# Fitting an antibody to a charged, helical site on a flavodoxin-like protein

A surface that mixes charged side chains with small, barely protruding ones poses a problem of balance. Charges must find partners to repay the loss of their water, while flat stretches offer only shallow footing for nonpolar groups. The target here, a flavodoxin-like domain-containing protein, presents such a mixture across its helices and loops, and the binder is an antibody Fv.

Target sequence: MRVPETLPSEVLKKMGAPDKNPEHKVATPADLEAADGIIFGIPTRFGMAAAQVKALIDSTGGIWMKGKLVGKPAAMFVSTGTQGGGQETTALTFVTQLVHHGMVFVPIGYACPKLFDMSEPHGGSPYGAGTLAGPDGKRQPSKLELEVAEFQGKHFTGIASKLAA

Starting design: VH: EVQLQQSGAELVRPGASVKLSCTASGFTSDLYYSHWVKQRPEQGLEWIGRILPEFGTTRYAPKFQDKATITADTSSNTAYLQLSSLTSEDTAVYYCTRSYVDSAHYLPYWGQGTTLTVSS VL: DIQMTQTTSSLSASLGDRVTISCRASQDISDHLNWYQQKPDGTVKLLIYYANRLQSGVPSRFSGSGSGTDYSLTISNLEQEDIATYFCQQGFSKPFTFGGGTKLEIK

Computed backbone of the complex, before any changes:
């Protein structure tokens, strides 16, 4: 997974598309500042955010100094290879980045009942939507995983729009 | 195809209020902003504000905070702009526009415009 | 508020010409710059978004360029239907703001 440019429906579209789409724009600190809210798509490495996500965060020193993200809503969705591969630990370790910018974390909790589904392996947690990419990275998001992501997008949009009022 | 149809021209007296409407067809998502834009020749184009009809939340440019009220009726797919305490400064063409929430930095869909004339 | 300036208010050119319309922002808007066409009958269309991306259904003779504070709209092979007023608009921060417009005339 890559860090998408940053509105709920854009995030949902990117979860459903192959990562080889050449029309993707690489997110910049200015893109984070311009958005009303941000959903971070977080691929994992060893139970934490992959290096490219951290590189974006490391580049935010200037807007951090100016407090540009303070009060801005943020959420996350996480991709791991396997069920035990860091669905929650990646979210837990990434939320510190939101805190240090003074952002407002928007979880999904159990507002989406699809998280209770036990009929198949799936990503996702109360922190946000998620996918299981498989040990070789070839598994596509399931219908259930896409439904949770769609729920998260709508839920986030509602909260973000109230904060921006 | 997405289309925005605005209500017809209005002639009103100073001090009155007016409510302009904009009805959409062809949209495939319920996560969209409905915006209003004012155009006077001397002032150019001015963004008034927007509503997210799904949640009823609004945002206004500071200049219009006390002049304009934006509402929506999702069942009829219609947005409204109410302007109060009208003066000659409110004489303008008013456009409705729409953007999807995930593409909210630009305004891809525009209505035909509604001319408002405030005259005694 | 971010001020958008189009210093050329009127431009006259011949059919088939290449014309360039400029727009300057009062601060860095990081490619959050859009271009609109308003026909004489009042009809408004989005042409370019994110500085250089062409909106669906817009002829390829329209293109956008620039970065930071300085942006341009270029129309190659000018056609009669391109008679219009062209506005830039920043989408970086609220309120959205527009340039004053550049009226393009053929002759």
């Amino acid at each position: 997974m890559r860090v998408p440019e940053t509105l709920p429906s854009e995030v949902l579209k990117k979860m459903g598309a192959p990562d080889k789409n050449p029309e993707h724009k690489v997110a910049t600190p200015a893109d984070l500042e311009a958005a009303d809210g941000i959903i971070f798509g977080i691929p994992t490495r060893f139970g934490m955010a992959a290096a490219q996500v951290k590189a974006l965060i490391d580049s935010t020193g200037g807007i951090w100094m100016k407090g540009k993200l303070v009060g801005k809503p943020a959420a996350m969705f996480v991709s791991t290879g396997t069920q035990g591969g860091g669905q929650e630990t990646t979210a837990l370790t990434f939320v510190t980045q939101l805190v240090h910018h003074g952002m407002v974390f928007v979880p999904i909790g159990y507002a989406c009942p699809k998280l209770f589904d036990m009929s198949e392996p799936h990503g996702g947690s109360p922190y946000g939507a998620g996918t299981l990419a498989g040990p070789d990275g070839k598994r596509q998001p399931s219908k259930l995983e896409l439904e949770v992501a769609e729920f998260q997008g709508k839920h986030f949009t509602g909260i973000a729009s109230k904060l921006a009022a | 195809e997405v289309q925005l149809q605005q209500s017809g021209a209005e002639l009103v007296r100073p001090g009155a209020s007016v409510k302009l409407s904009c009805t959409a067809s062809g949209f495939t998502s319920d996560l969209y902003y409905s915006h209003w834009v004012k155009q006077r020749p001397e002032q150019g184009l001015e963004w008034i504000g927007r509503i997210l009809p799904e949640f009823g939340t609004t945002r206004y440019a500071p200049k219009f905070q006390d002049k304009a009220t934006i509402t929506a009726d999702t069942s009829s797919n219609t947005a409204y702009l109410q302007l109060s305490s009208l003066t000659s400064e409110d004489t303008a063409v008013y456009y409705c526009t729409r953007s999807y929430v995930d593409s909210a930095h630009y305004l891809p869909y525009w209505g035909q415009g509604t001319t408002l004339t405030v005259s005694s | 508020d971010i001020q958008m300036t189009q210093t050329t208010s009127s431009l006259s050119a011949s059919l088939g010409d290449r014309v360039t319309i400029s727009c300057r922002a009062s601060q860095d808007i990081s490619d959050h710059l859009n271009w609109y066409q308003q026909k004489p009958d009042g009809t408004v269309k989005l042409l370019i978004y994110y500085a250089n991306r062409l909106q669906s259904g817009v002829p390829s003779r329209f293109s956008g360029s620039g970065s930071g504070t300085d942006y341009s709209l270029t129309i190659s092979n000018l056609e009669q239907e391109d008679i219009a007023t062209y506005f830039c608009q920043q989408g970086f921060s609220k309120p959205f703001t527009f340039g004053g417009g550049t009226k393009l005339e053929i002759k």

H: and L: mark the binder's heavy and light chains, and target residues have no prefix. Numbering is sequential along each chain. All structures and binding outcomes here are computed, and none is measured.

At the start, H:R50, H:R59 and L:K94 form salt bridges with D36, while CDR-H2 lies along the helix bearing K154, G158 and S161. Each variant is compared with the parent sequence, meaning the best design so far.

## H:V101Y

The swap H:V101Y is predicted to be very harmful. In the parent, this CDR-H3 valine rests against T157, but with tyrosine the model cannot settle on a placement for the antibody. A long phenolic side chain may not fit where a compact, branched one does.

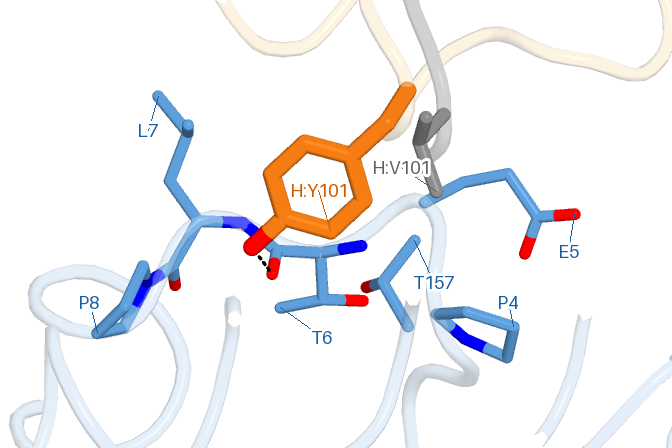
H:V101Y near P4, P8 and T157, with the old side chain gray, the new one orange and target residues blue. Throughout, dashed lines are the polar contacts of just the one model drawn; some don't hold up in repeat predictions, and the text doesn't count them.

## H:L52S and H:V101F

With H:L52S and H:V101F, the antibody is much less likely to bind, by the model. H:L52 in CDR-H2 only grazes T157 and S161 in the parent, and the variant has no dependable docked structure. A second aromatic failure at H:101 suggests limited room beside T157, although losing the leucine could also contribute.

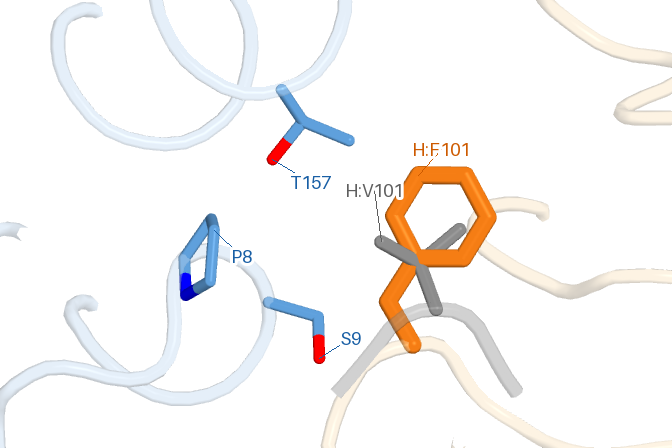
H:V101F with target residues P8, S9 and T157.

## L:S30M and L:Y50M

Combining L:S30M with L:Y50M is expected to reduce affinity sharply. L:S30 in CDR-L1 brushes K25 and A30, and L:Y50 in CDR-L2 brushes K25. With both replaced, no reliable complex emerges. Methionine may be a poor match for this polar edge, but such faint contacts explain little, and neither swap can be singled out.

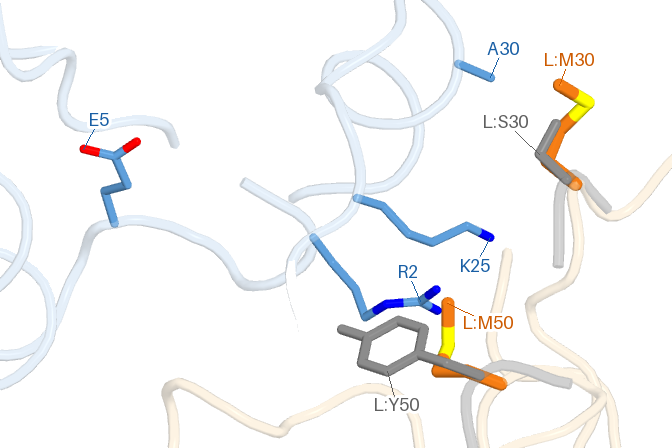
L:Y50M and L:S30M with target residues R2, E5, K25 and A30.

## H:Y32N

The variant H:Y32N is predicted to bind better and becomes the parent sequence. Neither tyrosine nor asparagine at this CDR-H1 position keeps a steady contact with the target, and neighboring H:L31 actually loses its packing against K154. The contacts do not explain the gain, which might arise indirectly from the loop's shape.

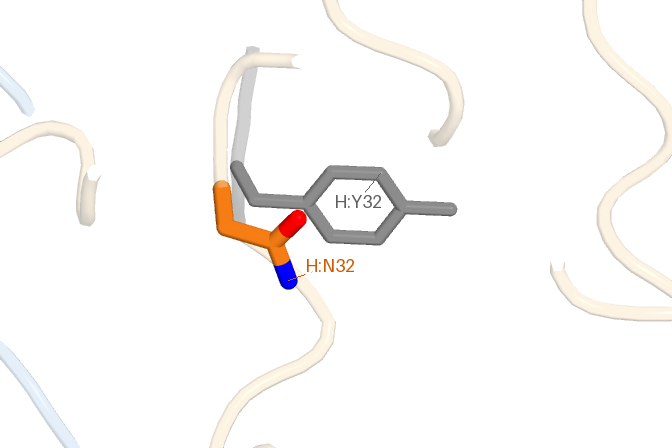
H:Y32N, with no target residue close enough to be drawn.

## H:Y33N

One position along, H:Y33N is predicted to bind far worse. The tyrosine makes only glancing contact with D36, yet the asparagine variant cannot be docked with confidence. The ring may support the surrounding loops, a role that its slight contact with the target would not reveal.

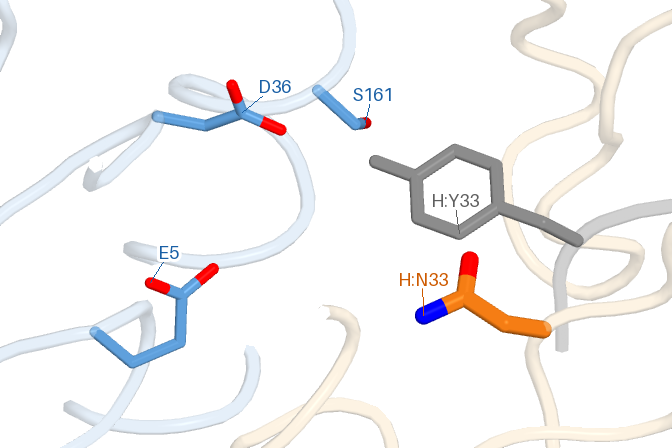
H:Y33N with target residues E5, D36 and S161.

## H:T58P and H:Y100N

Together, H:T58P and H:Y100N are expected to reduce affinity greatly. H:T58 in CDR-H2 just reaches A165, H:Y100 in CDR-H3 has no lasting target contact, and the variant's position on the target is uncertain. Proline could distort the backbone between the contact residues H:T57 and H:R59, or removing the ring could loosen CDR-H3.

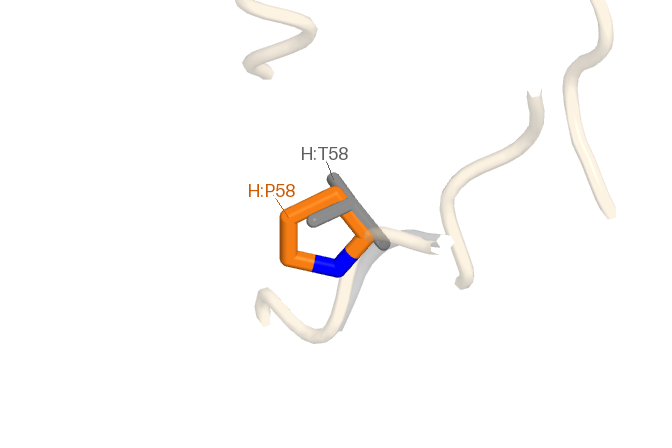
H:T58P, with no target residue within drawing range.

## H:T57S

By the model, H:T57S makes the antibody far less likely to bind. This CDR-H2 threonine hydrogen-bonds to S161 and lies against S161 and K162, whereas serine yields no trustworthy arrangement. Since serine keeps the hydroxyl, the missing methyl group probably matters, either by filling space or by orienting the hydrogen bond.

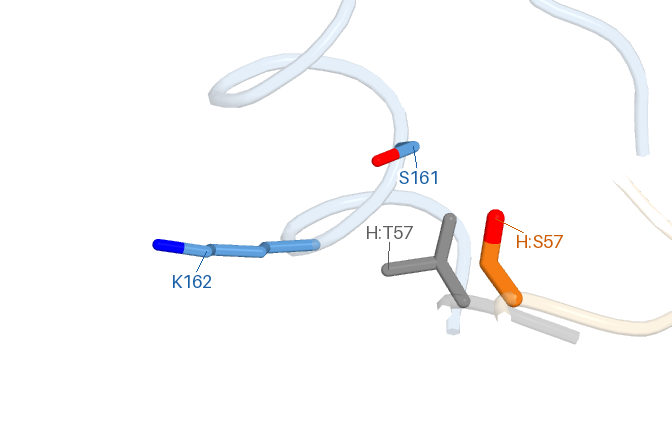
H:T57S with target residues S161 and K162.

## H:S103K and L:H32Y

The pair H:S103K and L:H32Y is predicted to be helpful, and both swaps are carried forward. H:103 in CDR-H3 makes no steady target contact as either residue. In the current parent, L:H32 in CDR-L1 hydrogen-bonds to D31 and packs against D31 and A34. Tyrosine keeps the hydrogen bond and the A34 contact as the antibody shifts.

A phenol plausibly suits this spot, offering a donor to the carboxylate and a flat face to the alanine. It gains no new partner, however, and the credit cannot be divided between the swaps.

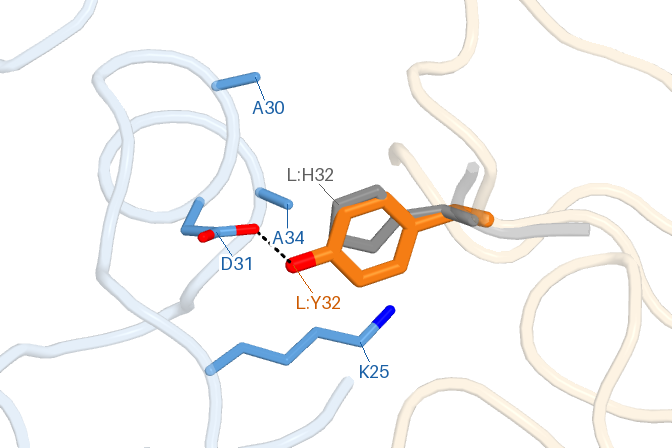
L:H32Y with target residues K25, A30, D31 and A34.

## H:F55L

A large drop in affinity is expected from H:F55L. The CDR-H2 phenylalanine covers K154, T157 and G158, and with leucine the model finds no convincing way to dock. Glycine leaves an open patch on the helix, which a broad, flat ring probably covers better than a branched aliphatic group.

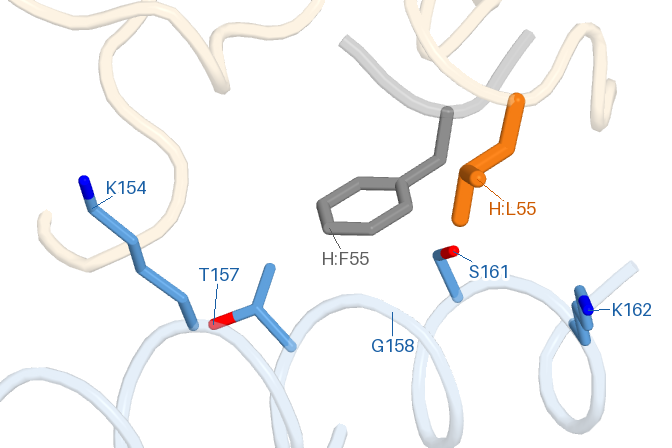
H:F55L with target residues K154, T157, G158, S161 and K162.

## H:R59Y and L:F92Y

The variant carrying H:R59Y and L:F92Y is predicted to bind worse. In CDR-H2, H:59 trades its salt bridge with D36 for a faint touch on A164. In CDR-L3, L:Y92 retains the packing against E33 and A34 and adds a hydrogen bond to E33, while the antibody repositions. The lost charge pair may outweigh the new bond, though neither swap is tested alone.

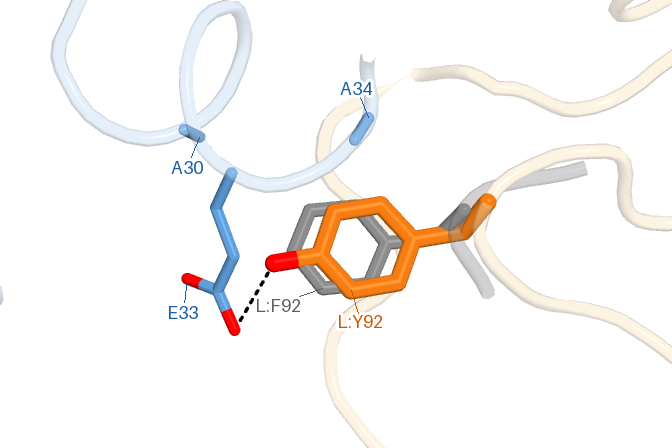
L:F92Y with target residues A30, E33 and A34.

## H:S99N and L:Y50R

Introducing H:S99N and L:Y50R is expected to enhance affinity, and both join the parent sequence. H:99 in CDR-H3 has no consistent target contact before or after. L:Y50 lies against K25, whereas arginine forms a salt bridge with D31 in a shifted complex, despite sitting near the like charge of K25.

That bridge, which the earlier methionine could not offer, is a plausible source of the gain. An indirect contribution from H:N99 remains possible.

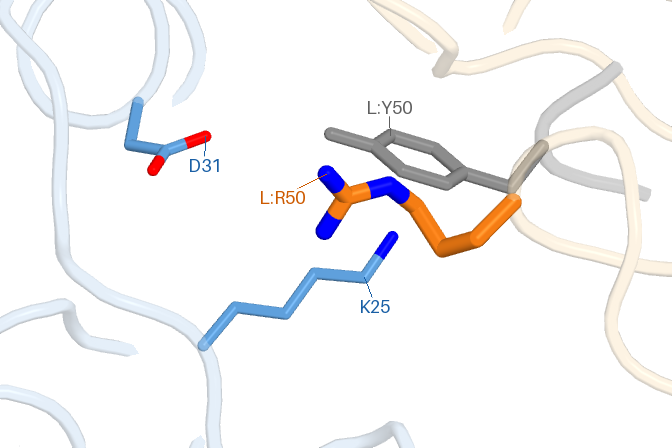
L:Y50R with target residues K25 and D31.

## H:T57V and L:Y32F

Making H:T57V and L:Y32F together is predicted to be harmful. Each swap removes a hydroxyl while largely preserving shape. H:V57 still rests on S161 and K162 but cannot hydrogen-bond to S161, and L:F32 lies against A30 and A34 without the bond to D31. The antibody also moves, and L:K94 loses its salt bridge with D36.

Packing alone seems not to replace these polar contacts. Taken with the serine variant, this suggests that H:57 uses both the methyl and the hydroxyl of threonine, although the light-chain swap clouds the comparison.

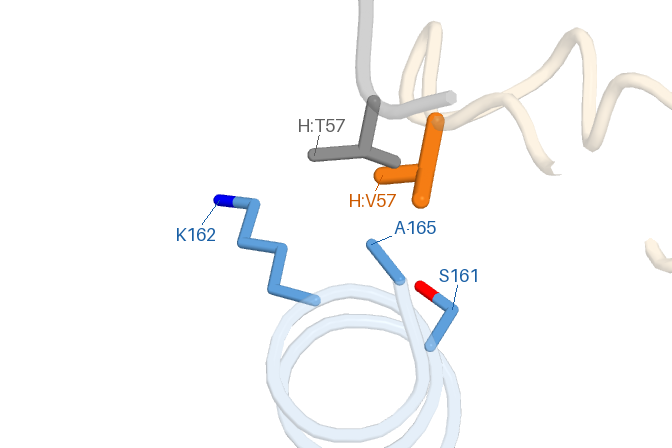
H:T57V with target residues S161, K162 and A165.

## H:R50Q and L:Y32W

With H:R50Q and L:Y32W, the design is predicted to bind much worse. Neutral glutamine in CDR-H2 gives up the salt bridge with D36 and finds no steady replacement. Tryptophan only skims D31 and A34, where tyrosine hydrogen-bonds and packs. The complex rearranges, and H:L31 comes away from T157. Both swaps remove a partner from an aspartate, so either could account for the loss.

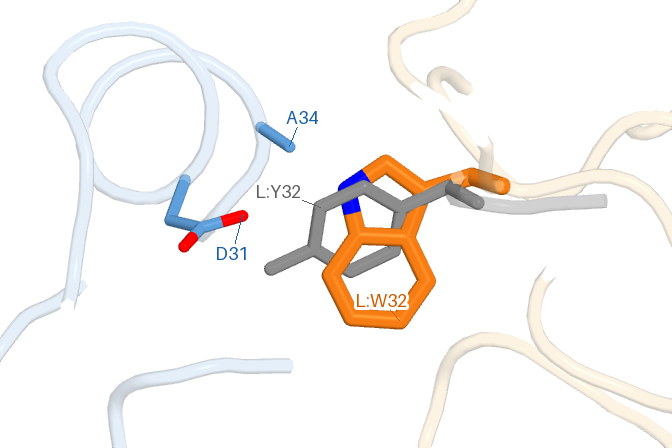
L:Y32W with target residues D31 and A34.

## L:Y49R and L:R53Y

The swaps L:Y49R and L:R53Y are predicted to be harmless but no help, so the parent sequence stays. Framework position L:49, previously without a steady contact, gains a salt bridge with E23. In CDR-L2, L:Y53 removes a like charge from beside K25, packs against P22 and K25, and hydrogen-bonds to the P22 backbone. These attractive contacts bring no net gain, perhaps because water competes well at the rim of the site.

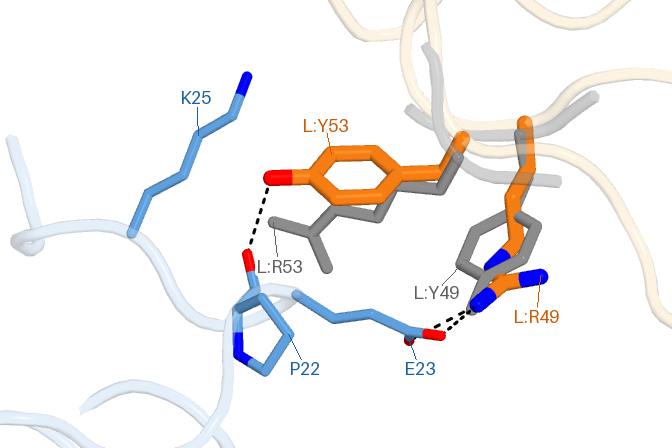
L:R53Y and L:Y49R with target residues P22, E23 and K25.

## H:A104L and L:S30R

The combination of H:A104L and L:S30R leaves the antibody much less likely to bind, by the model. In CDR-H3, alanine grazes T6, while leucine presses against V3. L:R30 makes fuller contact with A30 than serine does. However, the antibody shifts, separating H:L31 from K154 and breaking the bridge between L:K94 and D36. The added bulk may gain local contact at the expense of the overall fit.

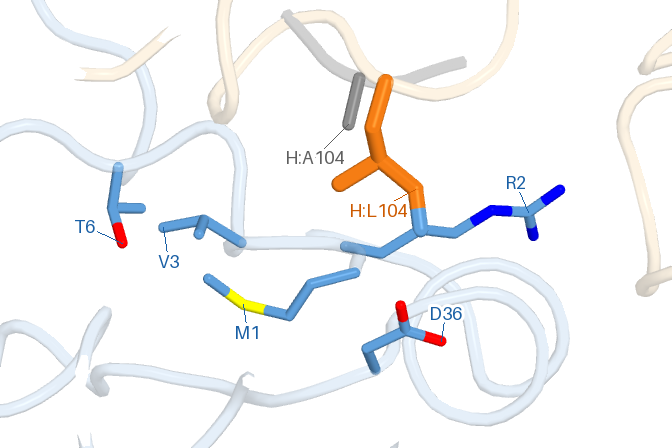
H:A104L with target residues M1, R2, V3, T6 and D36.

## The resulting design

The best design carries H:Y32N, H:S99N, H:S103K, L:H32Y and L:Y50R. It is predicted to bind far better than the starting antibody, with moderate confidence in the modelled interface.

Final design: VH: EVQLQQSGAELVRPGASVKLSCTASGFTSDLNYSHWVKQRPEQGLEWIGRILPEFGTTRYAPKFQDKATITADTSSNTAYLQLSSLTSEDTAVYYCTRNYVDKAHYLPYWGQGTTLTVSS VL: DIQMTQTTSSLSASLGDRVTISCRASQDISDYLNWYQQKPDGTVKLLIYRANRLQSGVPSRFSGSGSGTDYSLTISNLEQEDIATYFCQQGFSKPFTFGGGTKLEIK

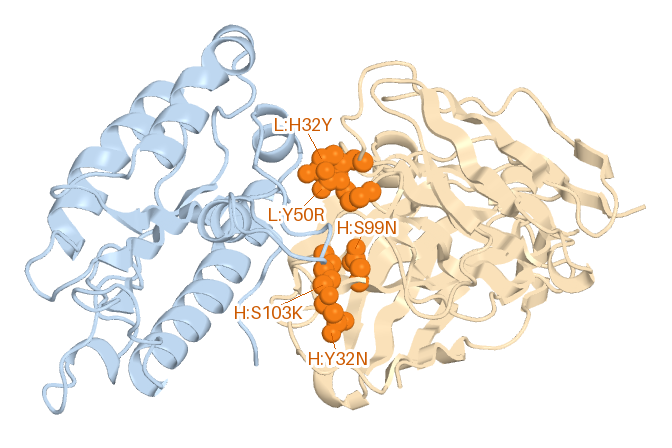
The whole final complex, with the target pale blue, the binder pale orange and side chains that differ from the start as orange spheres.

## What this target wants

The predictions favor positive charge and hydrogen-bond donors around the target's aspartates. H:R50, H:R59 and L:K94 pair with D36, while L:R50 and L:Y32 engage D31. Nearby, the rings of L:Y32, L:F92 and H:H105 cover A34.

Along the helix from K154 to K162, they favor closely matched shapes: a flat aromatic ring at H:55 over G158, threonine at H:57 against S161, and compact valine at H:101 beside T157. H:E54 supplies a countercharge for K154, and H:L31 adds nonpolar packing. Tyrosine at H:33 is worth keeping despite its slight contact.

The clearest changes to avoid are tyrosine at H:101, leucine at H:55, serine at H:57 and asparagine at H:33. Paired swaps also argue, less directly, against neutralizing the arginines at D36, removing the hydrogen bond from L:32 to D31, or adding bulk at H:104 and L:30. Extra contacts at the rim bring no predicted benefit here, and the favored variants all preserve the charge pairs at D36.